# Fitting a helical minibinder to an EfeO-type cupredoxin-like domain

A surface that mixes nonpolar side chains with charged ones poses a chemical problem: covering the former is favorable, but stripping water from the latter is costly unless they find new partners. The site on this target, an EfeO-type cupredoxin-like domain-containing protein from Pseudomonadota, is such a surface. Its strands and loops set leucine, phenylalanine and proline among numerous glutamates.

Target sequence: MKNTVAYTLFCLMIGVTTLASANPSEITIKIQKGRFSPSQIEIPADTKVRLVIQNLDDTPEEFESHDLNREVLIKANGSASFYIGPLSTGLYKFEGEFSPETAQGVVIVK

The binder has 64 residues and meets the site with two helices.

Starting sequence: QQDDEDRELMRQMLNMFLRFVAELRSGLPSRGRRAFLRGKIARLFRVMLKYYFEAQARRAARAQ

All structures and outcomes here are computed, so experiments might show otherwise. Each variant is built from and compared with the working design, the best so far. Mutations always refer to the binder.

## 1. M16Y

M16Y is predicted to hurt binding. In helix 1, the binder's M16 lies against target T59, P60 and F98. Methionine can bend to fit such a patch, whereas tyrosine brings a rigid ring that may be harder to accommodate in this design. The variant cannot be placed reliably on the target, so this remains an inference. M16 stays.

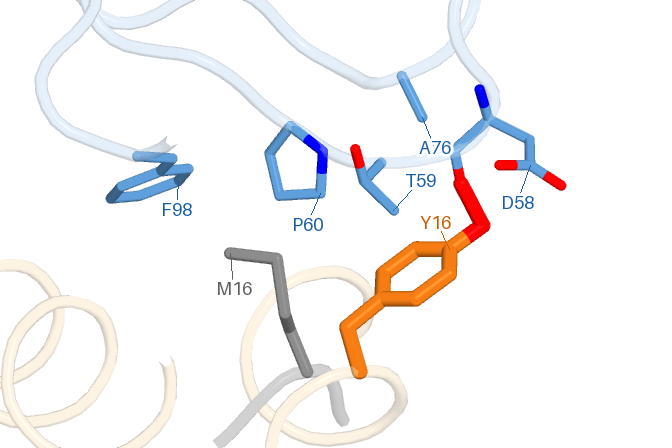
M16Y near target D58, T59, P60, A76 and F98, with the old side chain gray, the new one orange and target residues blue. Throughout, dashed lines are the polar contacts of just the one model drawn; only those that persist from model to model count as bonds in the text.

## 2. M16H

Against the working design, M16H is predicted to give a far poorer binder. Histidine is both rigid and polar, and probably makes a poor substitute for methionine against target P60 and F98. The new contacts are uncertain, and the mutation is dropped.

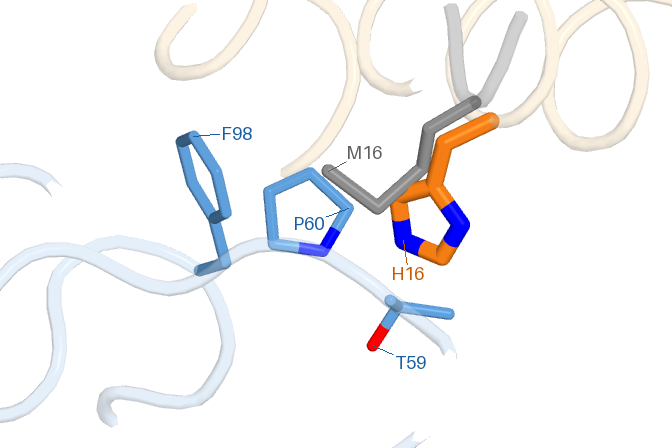
M16H beside target T59, P60 and F98.

## 3. M16F

According to the prediction, M16F makes the binder worse at holding the target. No dependable bound arrangement emerges. Since phenylalanine is nonpolar, polarity alone cannot explain the losses at this position, and shape probably also matters beside target T59, P60 and F98. M16 is retained.

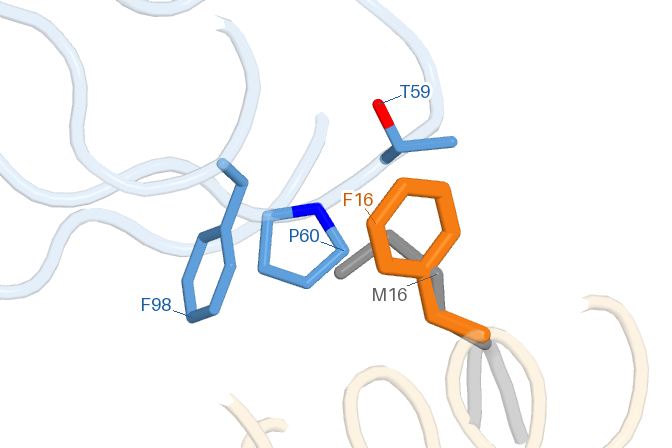
M16F beside target T59, P60 and F98.

## 4. V47W

V47W weakens predicted affinity for the target. The binder's V47, in helix 2, rests against target L73 and F98. Tryptophan is also hydrophobic, but its bulk may hold the helix away from that surface, although the modelled complex is too uncertain to show this. Valine stays.

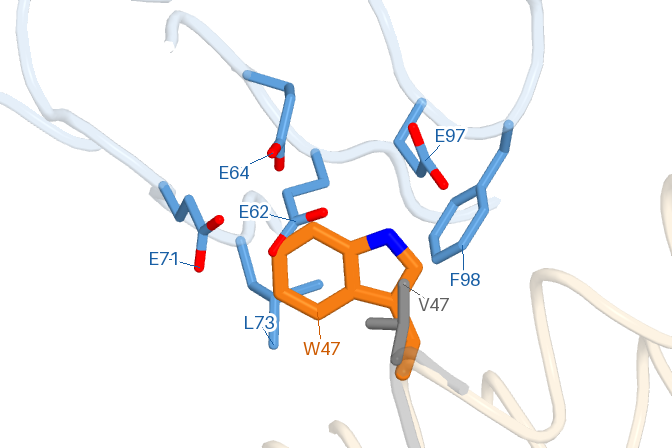
V47W overlaid on the earlier design's pose, near target E62, E64, E71, L73, E97 and F98.

## 5. L9R+M16D

In terms of predicted binding, L9R+M16D is a step backward. In the working design, binder L9 touches target L73 and K75, while M16 covers target T59, P60 and F98. Both mutations put charge where nonpolar side chains made contact, which plausibly carries a desolvation cost. The variant has no reliable placement, and the loss cannot be assigned to either mutation. Neither is kept.

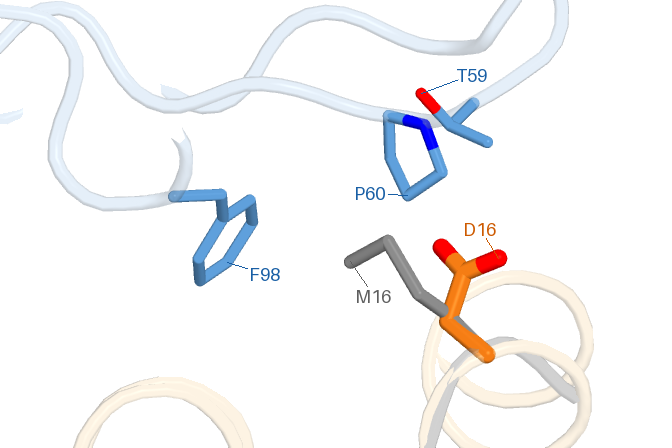
M16D overlaid on the earlier design's pose, near target T59, P60 and F98.

## 6. Y51H

After Y51H, the computed affinity for the target is higher. The binder's Y51, in helix 2, leans on target L73, and H51 does the same. A smaller polar ring may suit this spot, but the unchanged contact does not explain the gain. Y51H enters the working design.

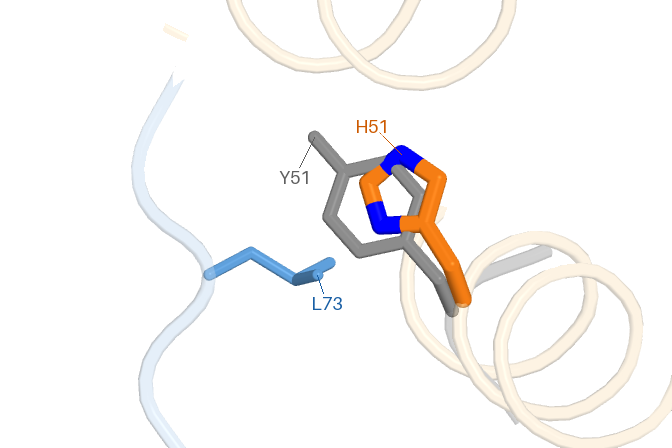
Y51H beside target L73.

## 7. M16Y

Evaluated with H51 in place, M16Y is predicted to hurt binding. Where the binder's methionine reaches target T59, P60 and F98, tyrosine meets only T59. Giving up the nonpolar proline and phenylalanine rings is a likely cause of the loss. M16 remains.

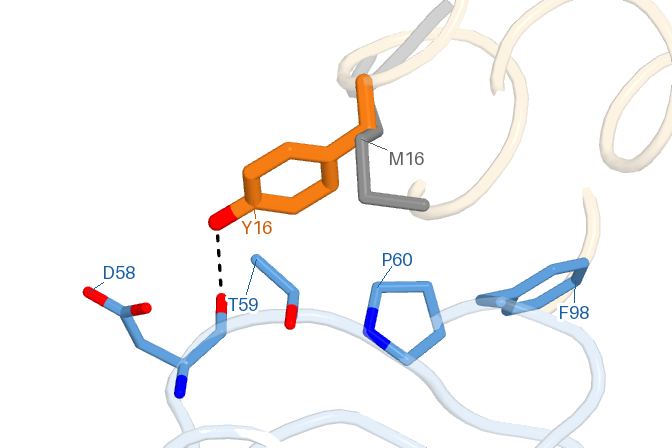
M16Y near target D58, T59, P60 and F98.

## 8. R46K

Compared with the working design, R46K is predicted to give a better binder. The binder's R46, in helix 2, only grazes target E97, whereas K46 forms a salt bridge with it. Both side chains are positive, so the gain probably comes from geometry, with the shorter lysine placing its charge nearer the carboxylate. R46K is carried forward.

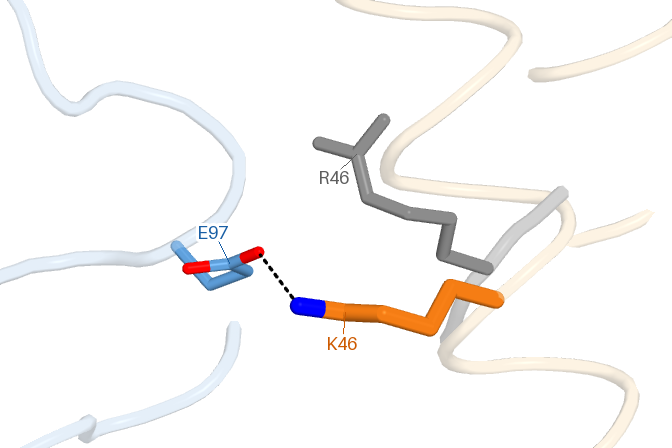
R46K beside target E97.

## 9. L9H+L44E

The prediction is that L9H+L44E makes the binder much worse at holding the target. Binder L9 normally meets target L73 and K75, and binder L44, in helix 2, lies against target F98. Both leucines become polar, and the new glutamate also approaches an acidic surface. Either change could be responsible, and no trustworthy complex is obtained. Both leucines stay.

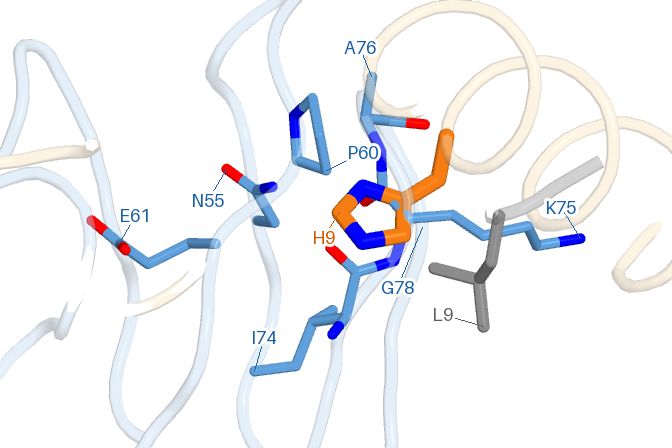
L9H overlaid on the earlier design's pose, with target residues including P60, I74, K75 and A76.

## 10. M16Y

In the design carrying H51 and K46, M16Y greatly weakens predicted affinity. Methionine's fit against target T59, P60 and F98 gives way to no well-defined binding mode. The ring may be hard to seat in this background, but the contacts do not explain why the penalty is larger. The mutation is set aside.

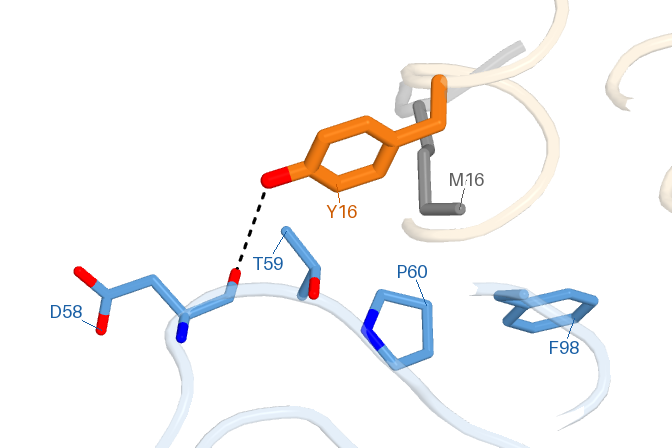
M16Y with target D58, T59, P60 and F98.

## 11. K40L

For modelled binding, K40L is a large step backward. The binder's K40, in helix 2, lies against target F98 and donates a hydrogen bond to its backbone. Leucine offers nonpolar surface but no side-chain donor. Losing that bond is a reasonable explanation, though the variant's position on the target is unresolved. K40 is kept.

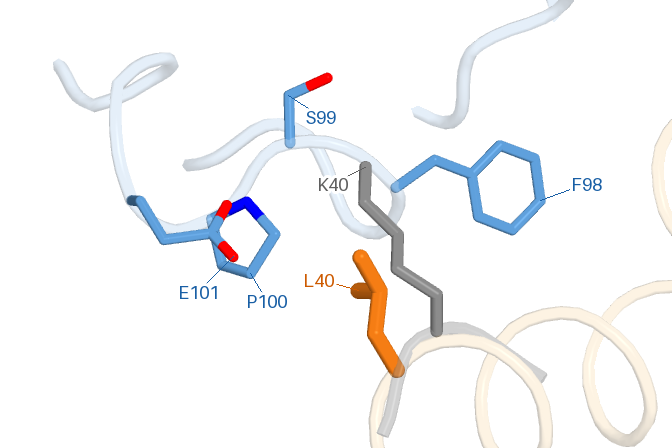
K40L overlaid on the earlier design's pose, near target F98, S99, P100 and E101.

## 12. L9Y

After L9Y, the expected affinity is much lower. The binder's L9, in helix 1, fits against target L73 and K75, whose long side chain offers nonpolar surface of its own. Tyrosine may be too large or too polar here, although its contacts cannot be assigned with confidence. L9 stays.

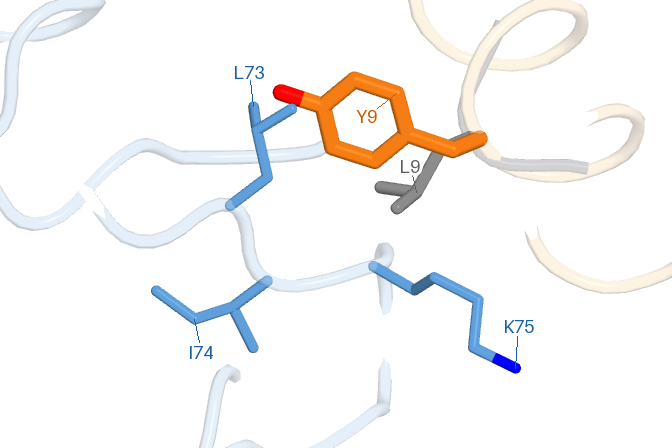
L9Y overlaid on the earlier design's pose, near target L73, I74 and K75.

## 13. F36E

F36E is predicted to help binding. The binder's F36, in helix 2, scarcely reaches target E101. Its replacement puts a negative charge near that glutamate, which would ordinarily be unfavorable. However, binder K40 gains a salt bridge to target E101 while giving up its packing against target F98. This rearrangement, or the removal of a little-used hydrophobic ring, may outweigh the repulsion. F36E joins the working design.

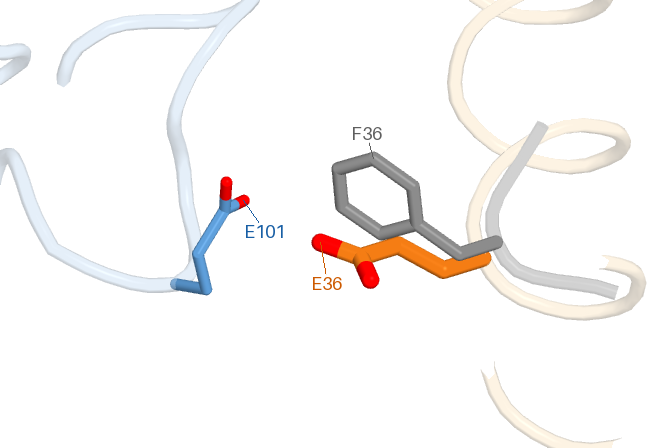
F36E beside target E101.

## 14. R43P

Against the working design, R43P is predicted to leave a far poorer binder. The binder's R43 contacts target E97 and P100 and hydrogen-bonds to the E97 backbone. Proline still touches E97 but loses both the bond and the P100 contact. Lacking a backbone amide hydrogen, it may also distort helix 2. R43 is retained.

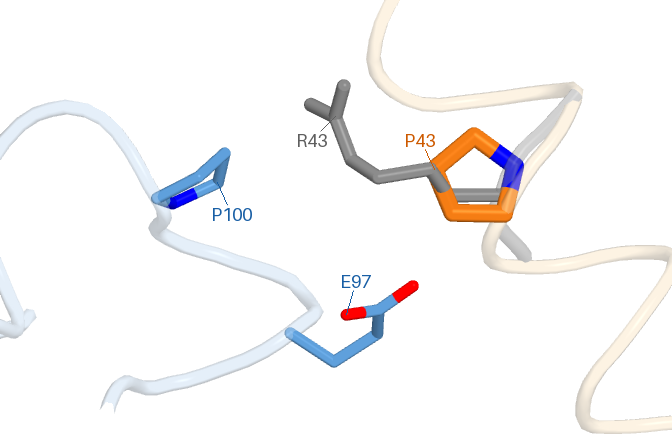
R43P beside target E97 and P100.

## 15. M16Y

According to the prediction, M16Y in the design that now includes E36 leaves the binder about as good at holding the target. Tyrosine keeps target T59 and P60 but misses F98, and binder E5 loses its packing against target K75. These contacts do not readily explain the tolerance, but the mutation's effect evidently depends on the surrounding sequence. The working design is unchanged.

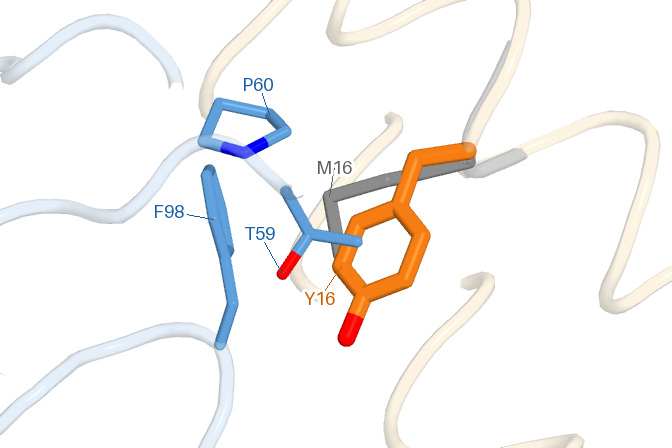
M16Y beside target T59, P60 and F98.

## 16. M16Y+F20A

M16Y+F20A improves predicted affinity for the target. The binder's Y16 now reaches target T59, P60 and F98, as methionine did, although binder K40 loses its salt bridge to target E101. Binder position 20 makes no persistent target contact as either phenylalanine or alanine.

Positions 16 and 20 lie about one turn apart on helix 1, so trimming F20 may give tyrosine room to settle. Since M16Y alone is roughly neutral in this background, F20A appears to help when Y16 is present. Its effect alone is untested. Both mutations are carried forward.

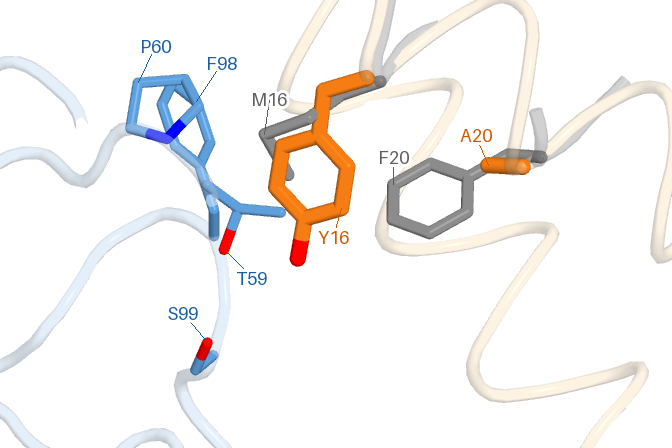
M16Y+F20A with target T59, P60, F98 and S99.

## 17. K40Q+R43D

In terms of computed binding, K40Q+R43D is a large step backward. Binder K40 and R43 donate hydrogen bonds to the backbone of target F98 and E97, respectively. The mutations remove both positive charges and add a negative one beside an acidic loop, probably costing hydrogen bonds and creating repulsion. No reliable complex emerges, and their separate effects are unknown. Neither is adopted.

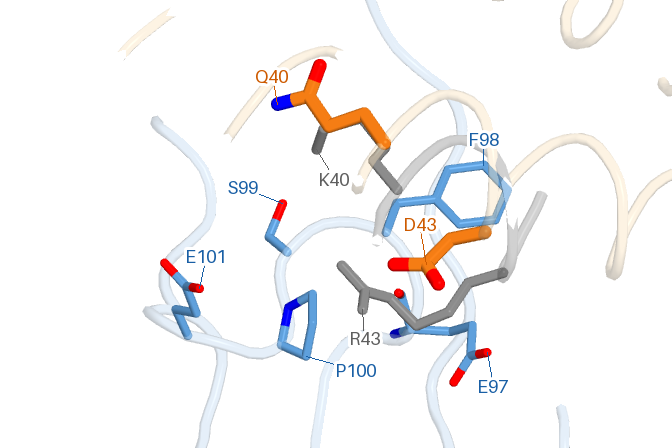
K40Q+R43D near target E97, F98, S99, P100 and E101.

## The resulting design

The best design overall is variant 16, which carries M16Y+F20A+F36E+R46K+Y51H. It is predicted to bind far better than the starting design, and its interface is modelled with confidence.

Final sequence: QQDDEDRELMRQMLNYFLRAVAELRSGLPSRGRRAELRGKIARLFKVMLKHYFEAQARRAARAQ

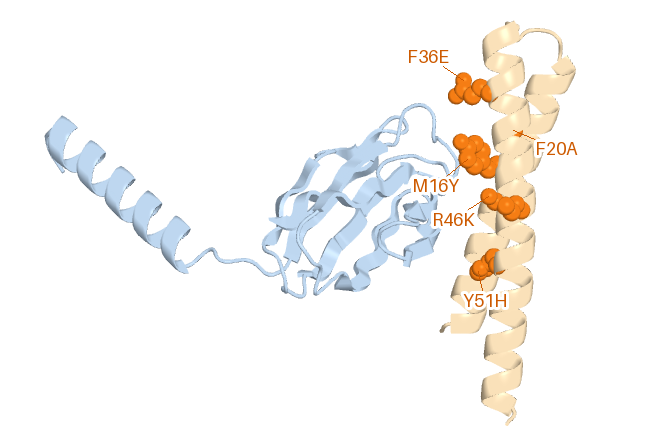
The whole final complex, with the target pale blue, the binder pale orange and side chains that differ from the start as orange spheres.

## What this target wants from a binder

The predictions favor a nonpolar center, with binder L9, M13, L44 and V47 covering the patch formed by target P60, L73 and F98. Binder position 16 extends this cover to target T59, either as flexible methionine or, better, as tyrosine paired with alanine at position 20. At binder position 51, histidine is preferred to tyrosine against target L73.

Around that center, they favor well-placed donors and complementary charges. Binder K40 and R43 hydrogen-bond to the backbone of target F98 and E97, and binder Q12 to that of target A76. Salt bridges join binder K46 to target E97, binder K50 to target E62 and E71, and binder E5 to target K75. The roles of binder E5, Q12, M13 and K50 rest on modelled contacts alone. At binder position 36, glutamate is favored over phenylalanine despite the like charge nearby.

The predictions argue against large aromatic rings at binder positions 9 and 47, and against a ring at 16 while F20 remains. They also disfavor charges in the nonpolar center, though that evidence comes from paired mutations, and the loss of the long, positive hydrogen-bond donors at 40 and 43.